Scientist: The target is a DUF507 family protein: MGTMRPSAAQLQRVAELLAKRLVAADVLTLDAPEEAVKARFAALLARNFEEEAEIEREAAAEAERVVRRGAPGVRREELDLRRVEQLVKQRIAERRGFAL

The starting minibinder is: SVRKAAALIRAVLGEFLEEEEDPEVIEIFLRLIARGDKTEARRAKRIVKALAEEEEGEEEEEEELEKFEKRFAKLMRKAIKALAKEGLVSEKQ

Folding the sequences together gives this model.
Amino acid sequence: MGTMRPSAAQLQRVAELLAKRLVAADVLTLDAPEEAVKARFAALLARNFEEEAEIEREAAAEAERVVRRGAPGVRREELDLRRVEQLVKQRIAERRGFAL
Amino acid sequence: SVRKAAALIRAVLGEFLEEEEDPEVIEIFLRLIARGDKTEARRAKRIVKALAEEEEGEEEEEEELEKFEKRFAKLMRKAIKALAKEGLVSEKQ
């Protein structure tokens, strides 16, 4: 997350291009005004970034706990905060049904 | 499908280049593909740029691109299903 949270305007622009291309590719047809579809699509993309950030924050907190306390049968030099964080992130994502 | 996801990525990148889109918008799109830190986004950018220029990539780079395409296809499928559930679109085959 840091300073990389997308703005509403940036997400709207990406959603507009994606929606335009999905219609052009005959993947979907619009059953509502185009602007309503684009706005909702942008909101779905925003939610995706928000959920990923939540997962990353949760994984970082849990990884710090694991590294601080140590794990039975695991040597200290085998505890890498970044590696533990990635493993925990994958587990949290699977629990939520979030595709990584 | 993965083939449709790959075509979508190429089409969007093509429009970004043609319209000289804001680099931050391009970065947002690449993060949707890579779903990771800046290192994964840079790798995805390199691979997708090579694909847009129709260059043959190394075997490892093509495997990584397929991984990104599968991730993106899942995201698009979830988004389309949500839009359809809300009555905003109809999915076509």
């Amino acid at each position: 997350m840091g300073t990389m949270r997308p703005s509403a305007a940036q997400l709207q622009r990406v959603a507009e291009l994606l929606a335009k291309r999905l219609v052009a590719a005959d993947v979907l047809t619009l059953d509502a005004p185009e602007e309503a579809v684009k706005a909702r699509f942008a909101a779905l993309l925003a939610r995706n970034f928000e959920e990923e950030a939540e997962i990353e924050r949760e994984a970082a907190a849990e990884a710090e706990r694991v590294v601080r306390r140590g794990a039975p049968g695991v040597r200290r030099e085998e505890l890498d905060l970044r590696r533990v964080e990635q493993l925990v992130k994958q587990r949290i994502a699977e629990r939520r049904g979030f595709a990584l | 499908s993965v083939r449709k996801a790959a075509a979508l990525i190429r089409a969007v990148l093509g429009e970004f280049l043609e319209e000289e889109e804001d680099p931050e918008v391009i970065e947002i799109f690449l993060r949707l593909i890579a779903r990771g830190d800046k290192t994964e986004a840079r790798r995805a950018k390199r691979i997708v740029k090579a694909l847009a220029e129709e260059e043959e990539g190394e075997e490892e780079e093509e495997e990584e691109l397929e991984k990104f395409e599968k991730r993106f296809a899942k995201l698009m499928r979830k988004a389309i299903k949500a839009l359809a559930k809300e009555g905003l679109v109809s999915e076509k085959q």

Colleague: Every structure and change in binding here is predicted, not measured.

Scientist: The first design changes binder R to S at position 35 and L to S at 75. Both old residues contact target N48, and R35 also reaches A99 and L100. Verdict?

Colleague: Predicted to be detrimental, so the start remains our reference. S35 loses those contacts, S75 hydrogen-bonds to target N48, and the binder shifts. Losing leucine's hydrophobic bulk may contribute.

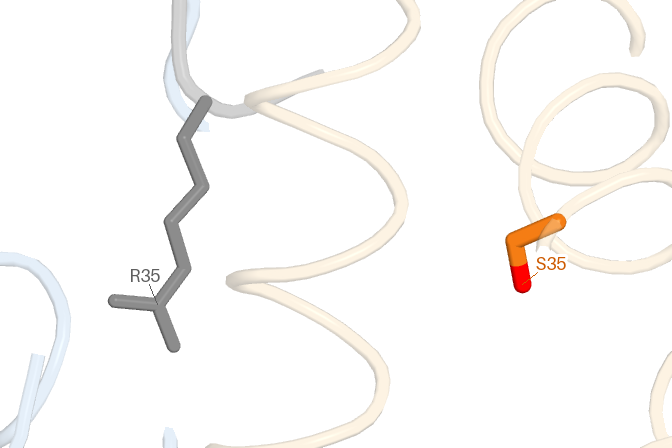
R to S at position 35, with old side chains gray, new ones orange and target residues blue, though none is near enough here. In every panel, a dashed line is a polar contact in that particular model; only those that persist from model to model count as bonds in the text.

Scientist: Next, L to M at position 88 and V to Q at 89. L88 contacts target D31, A32 and R40; V89 touches L28 and V37. Would I regret ordering it?

Colleague: Probably; predicted binding is far worse. No reliable arrangement emerges, perhaps because polar glutamine suits that hydrophobic patch poorly.

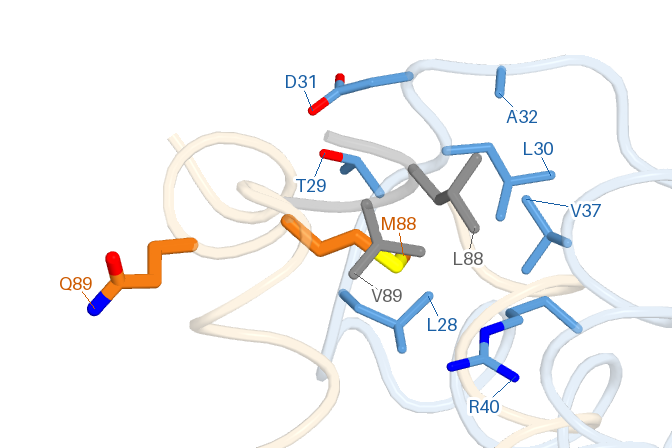
Mutations to M88 and Q89 near target L28, D31 and V37.

Scientist: Take L to Q at position 8, I to T at 28 and E to K at 86. The originals touch target L18/R21/L22, P6/Q10/V14/F49 and R40, respectively. Which way does affinity move?

Colleague: Sharply downward, as modelled. The binder shifts, Q8 hydrogen-bonds to target R21, and T28 touches only M4. Lost packing and repulsion between K86 and target R40 are plausible causes.

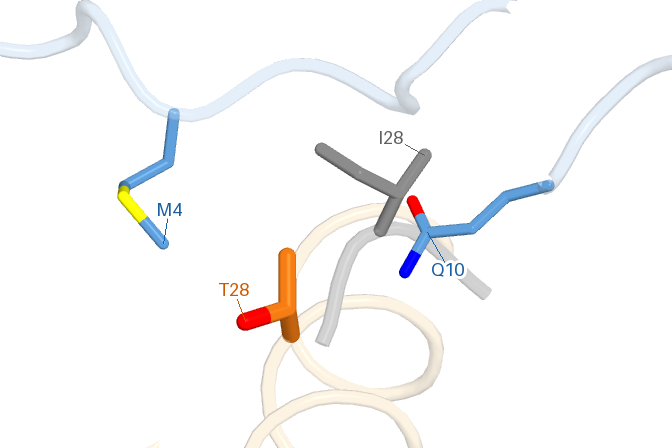
I to T at position 28, with target M4 and Q10.

Scientist: Do L to G at position 8 and E to D at 19 make a better binder? L8 touches target L18, R21 and L22; E19 pairs with R13.

Colleague: No, it's predicted to be about the same. G8 grazes target A25 and V27, while D19 pairs with R21. New contacts elsewhere may compensate.

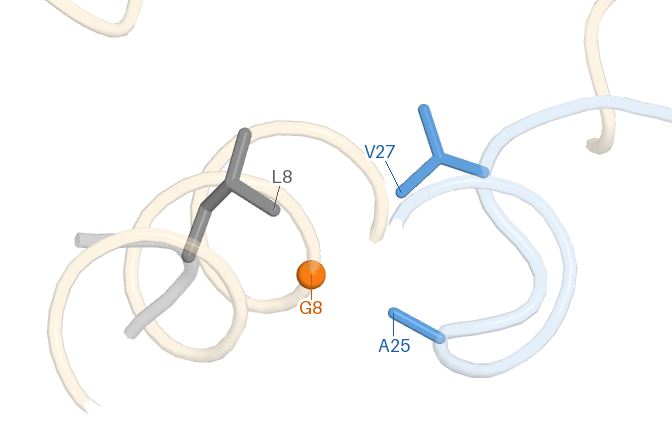
L to G at position 8, with target A25 and V27.

Scientist: Now A to W at position 11, V to I at 25 and A to M at 79, which contact target R21, Q10/R13 and F41, respectively. Verdict?

Colleague: Computed as neutral. W11 meets target A25, I25 adds V14, and M79 adds L44, L45 and N48. Binder L8 loses its packing, possibly offsetting those gains.

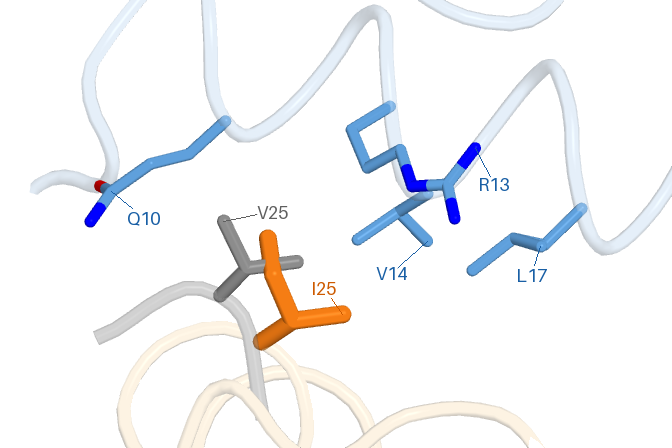
V to I at position 25, with target Q10, R13 and V14.

Scientist: Would I regret V to M at position 12 and L to H at 75? V12 grazes target L17, L18 and R21; L75 touches N48.

Colleague: Probably; modelled binding weakens. M12 meets target L18 and H75 hydrogen-bonds to N48 and E52, but the binder shifts. Polar contacts may substitute poorly for leucine.

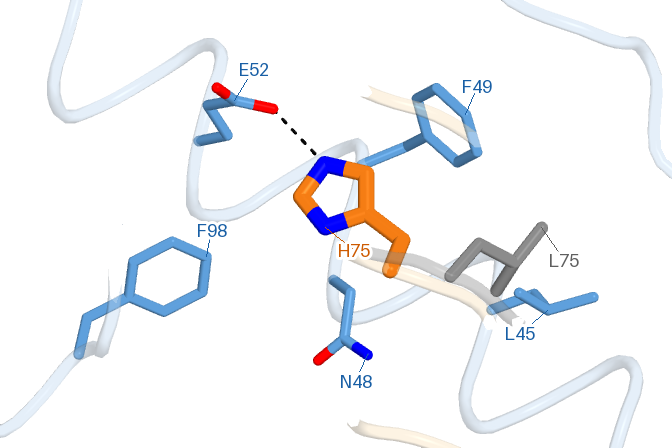
L to H at position 75, with target N48, F49 and E52.

Scientist: Consider V to D at position 25, R to V at 31 and L to K at 88, which touch target Q10/R13, M4/F49 and D31/A32/R40, respectively. Where does affinity go?

Colleague: Likely downward. D25 pairs with target R13 but leaves Q10, V31 loses the hydrogen bond to M4, and K88 keeps its backbone bonds. Putting charges at packing positions may be costly.

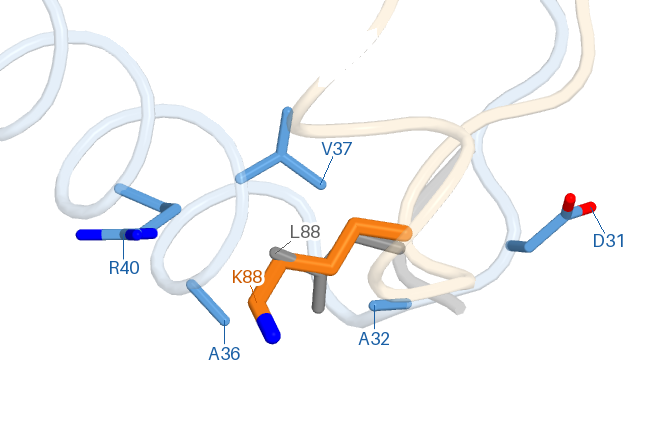
L to K at position 88, with target D31, A32 and R40.

Scientist: Do A to H at position 11 and F to E at 72 improve things? A11 rests against target R21, and F72 against L18.

Colleague: No, the prediction is much worse, without a dependable bound structure. Placing a charge beside hydrophobic target L18 is a likely problem.

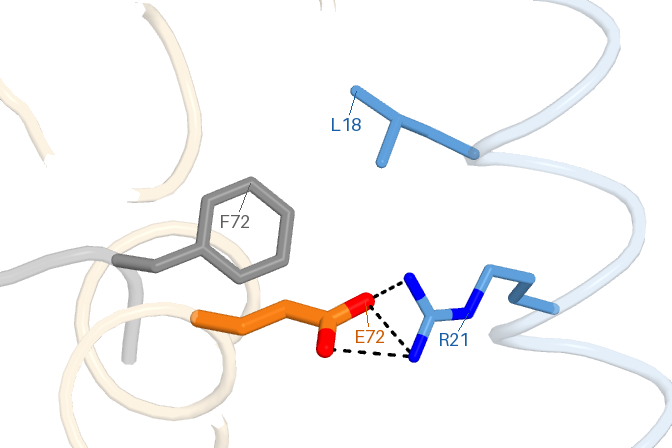
F to E at position 72, with target L18 and R21.

Scientist: Verdict on F to Y at position 16, E to W at 27 and G to S at 87? F16 touches target L17, E27 has no steady partner, and G87 grazes D31.

Colleague: Strongly detrimental in the prediction. The binder shifts and its L8 loses contact, but the mutated residues' contacts are unchanged and don't explain why.

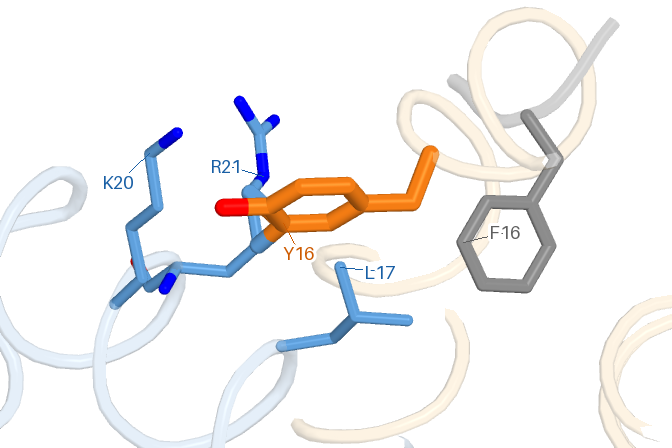
F to Y at position 16, with target L17, K20 and R21.

Scientist: Would I regret F to R at position 29, E to D at 86 and L to F at 88? F29 grazes target V14 and L18; the others both contact R40.

Colleague: Probably; computed binding falls steeply and the binder shifts. D86 keeps the salt bridge and F88 adds packing, but R29 has no steady partner. Arginine may suit those hydrophobic surroundings badly.

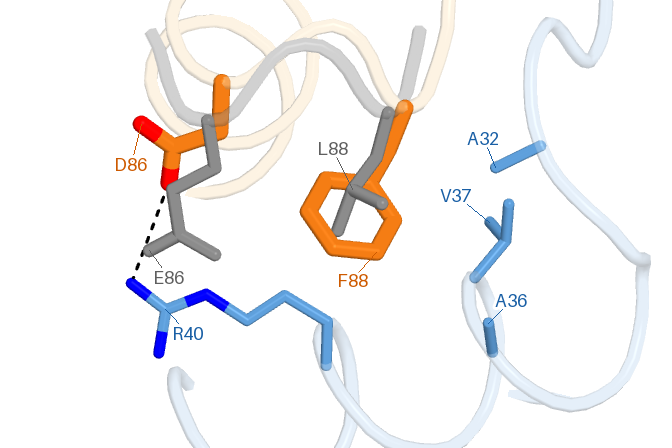
Mutations to F88 and D86 near target A36, V37 and R40.

Scientist: Next, R to L at position 31 and S to E at 90. R31 hydrogen-bonds to target M4, and S90 to T29 and D31. Which direction?

Colleague: Neither; affinity is likely unchanged. L31 lies against target M4 and F49. E90 sits near the like-charged target D31, but its surviving backbone bond to T29 may suffice.

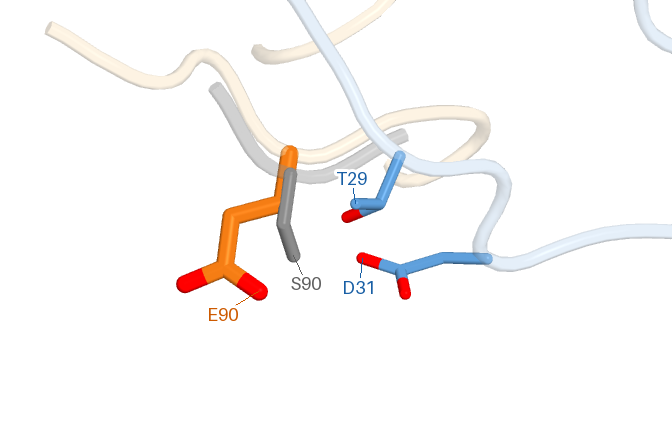
S to E at position 90, with target T29 and D31.

Scientist: Do E to Q at position 24 and L to M at 88 help? E24 hydrogen-bonds to target Q10, and L88's backbone to D31 and A32.

Colleague: No, predicted binding is similar. Those bonds survive, and M88 adds packing. That points to Q89 as the trouble in the earlier M88 design.

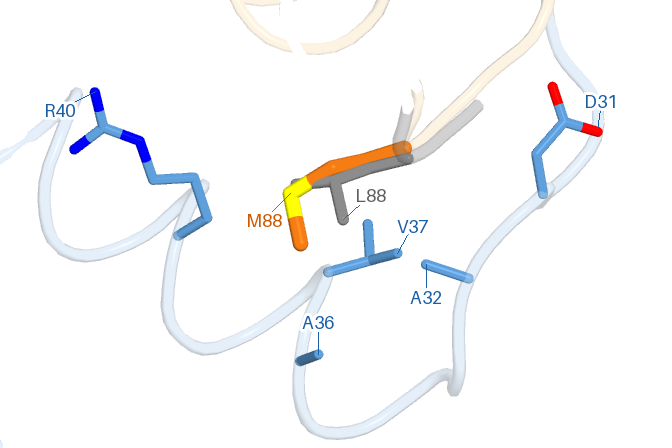
L to M at position 88, with target A32, V37 and R40.

Scientist: Verdict on F to Y at position 72 and E to D at 86? F72 touches target L18; E86 leans on and pairs with R40.

Colleague: Detrimental, as modelled. Y72 only grazes target L18, and D86 keeps the salt bridge without the packing. Either loosened contact could matter.

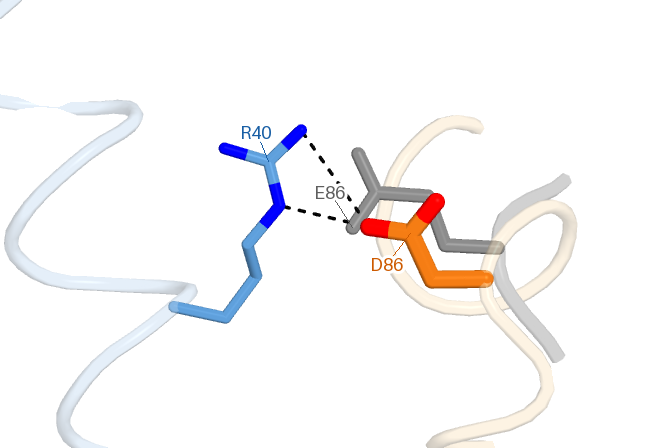
E to D at position 86, with target R40.

Scientist: Would I regret F to K at position 29 and L to P at 83? F29 skims target V14 and L18; L83 sits against R40, F41 and L44.

Colleague: Probably; expected binding is far worse, with no trustworthy placement. Proline may break the binder's fourth helix, and lysine brings charge into hydrophobic surroundings.

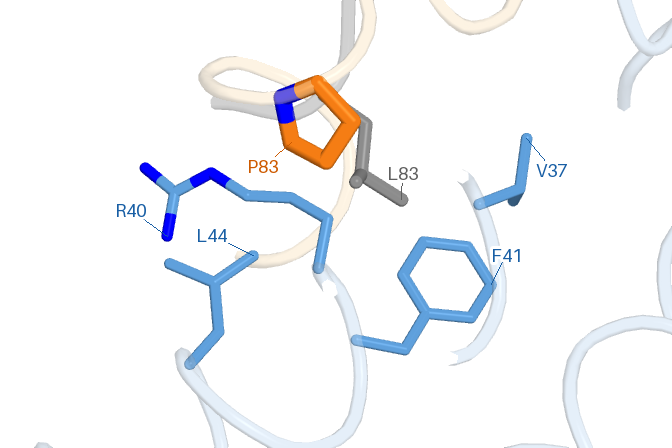
L to P at position 83, with target R40, F41 and L44.

Scientist: Take I to V at position 28 and R to A at 35. I28 touches target P6, Q10, V14 and F49; R35 contacts N48, A99 and L100. Which direction?

Colleague: Upward; affinity likely rises, and this becomes the reference. V28 keeps those partners, A35 touches target L100, and binder F29 settles against target V14. Smaller side chains may allow a closer fit.

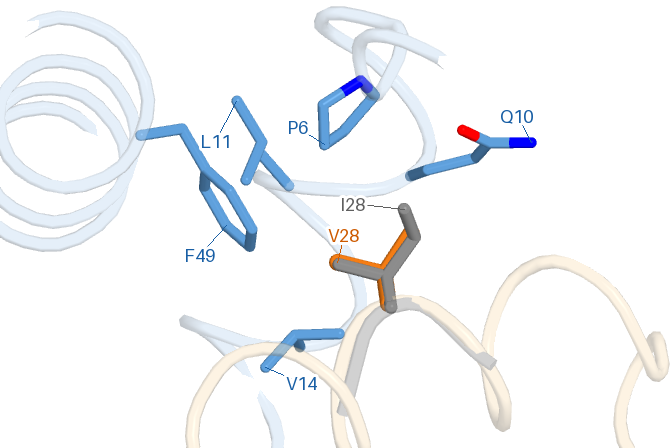
I to V at position 28, with target P6, V14 and F49.

Scientist: Do L to K at position 8, S to T at 90 and K to R at 92 improve it? The originals contact target L18/R21/L22, T29/D31 and D26 through T29, respectively.

Colleague: Yes, predicted binding improves, and all three join the reference. K8 forms a salt bridge and hydrogen bond with target D26, while T90 and R92 preserve existing contacts. The added charge pairing may help, though no mutation is isolated.

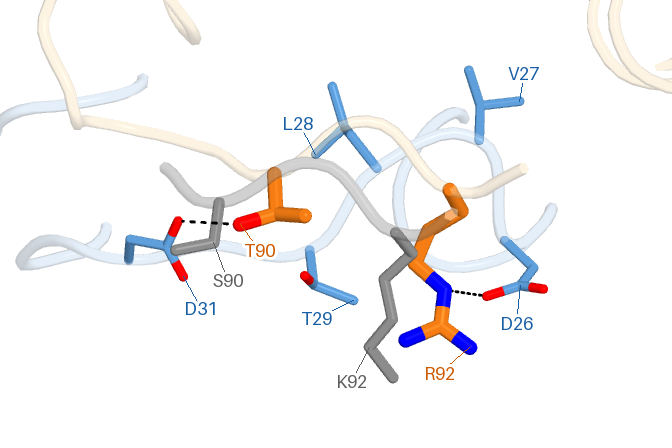
Mutations to R92 and T90 near target D26, T29 and D31.

Scientist: Verdict on K to R at positions 4 and 70, plus A to I at 79? Neither lysine has a steady partner; A79 touches target F41.

Colleague: Predicted to be detrimental. Neither arginine engages, I79 adds target L44 and L45, and hydrogen bonds elsewhere disappear. Methionine was tolerated here, so branching may matter more than size.

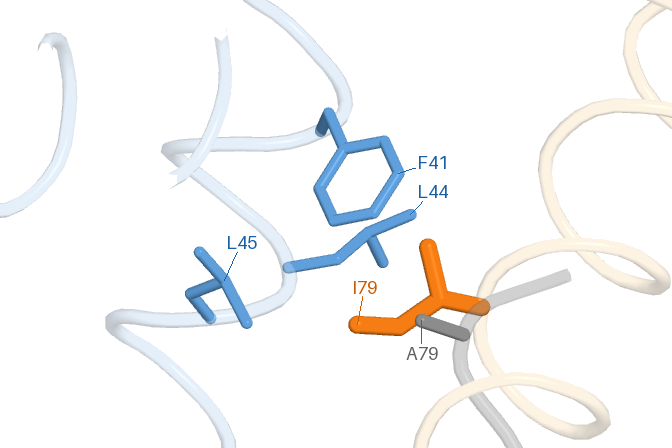
A to I at position 79, with target F41, L44 and L45.

Scientist: Would I regret F to L at position 16, R to L at 31 and A to M at 35? They now contact target L17/L18/R21, M1/M4 and F49/E52, respectively.

Colleague: Probably; computed binding weakens. L16 keeps only target R21, L31 touches M4, P6 and F49, and M35 moves to F98 and L100. L31 was tolerated earlier, making the other two likelier causes.

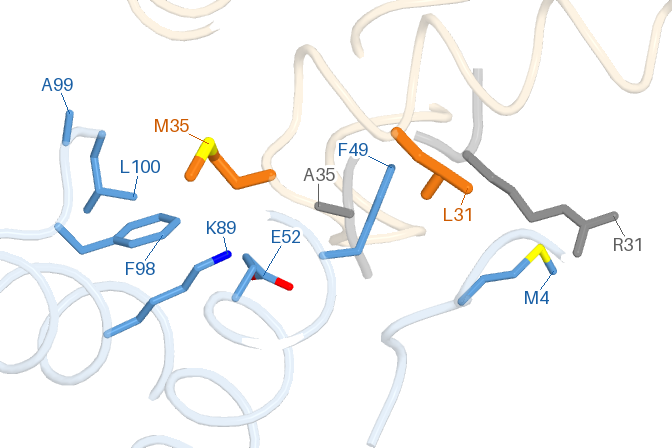
Mutations to L31 and M35 near target M4, F49, F98 and L100.

Scientist: Now K to L at position 8 and R to Q at 92. Both old residues form salt bridges with target D26. Which direction?

Colleague: Downward; affinity likely drops. L8 returns to target L18, R21 and L22, and Q92 keeps its backbone bond to V27. Both salt bridges vanish, suggesting that positive charge here matters.

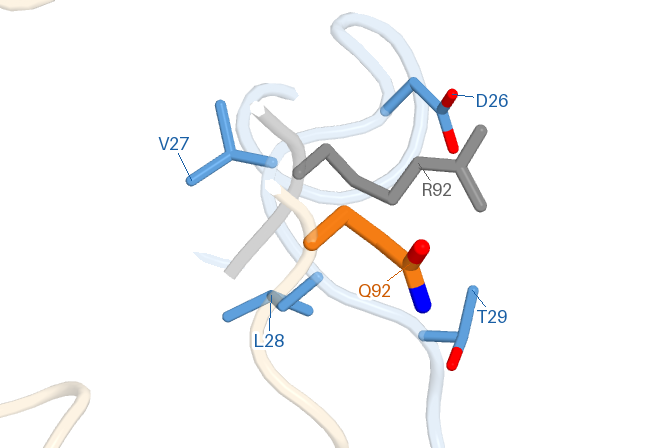
R to Q at position 92, with target D26 through T29.

Scientist: Which design comes out best?

Colleague: The one carrying K8, V28, A35, T90 and R92, predicted to bind far better than the start: SVRKAAAKIRAVLGEFLEEEEDPEVIEVFLRLIAAGDKTEARRAKRIVKALAEEEEGEEEEEEELEKFEKRFAKLMRKAIKALAKEGLVTERQ

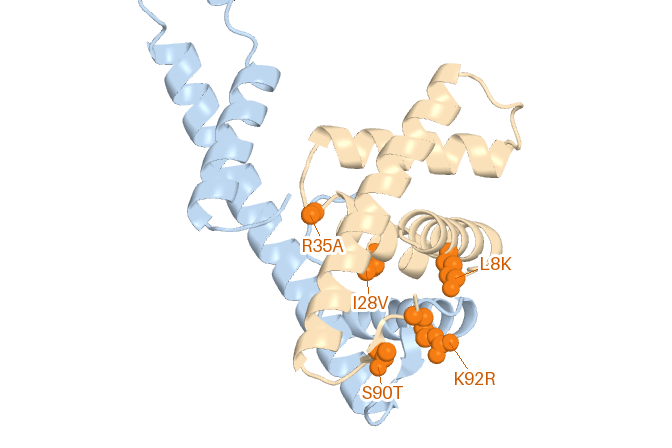
The final complex, with the target pale blue, the binder pale orange and changed side chains as orange spheres.

Scientist: What does this target want from a binder?

Colleague: The predictions favor hydrophobic cover for its helices: binder F16, F29 and F72 around target L18, V28 against V14, L32 and L75 against L45, and A79 and L83 against F41. They also favor a small residue at binder position 35.

Binder positions 88, 90 and 92 supply backbone bonds along the target's strand and adjoining loops and tolerate some substitutions, while hydrophobic V89 covers target L28. Complementary charges appear useful too: binder K8 and R92 beside target D26, and binder E86 beside target R40.

Because the mutations come in groups, these preferences are inferences. In the binder, the predictions argue against charge at 29 or 72, polar residues at 75 or 89, proline at 83, and shortening or reversing the charge of E86. Extra contacts alone don't ensure better predicted binding.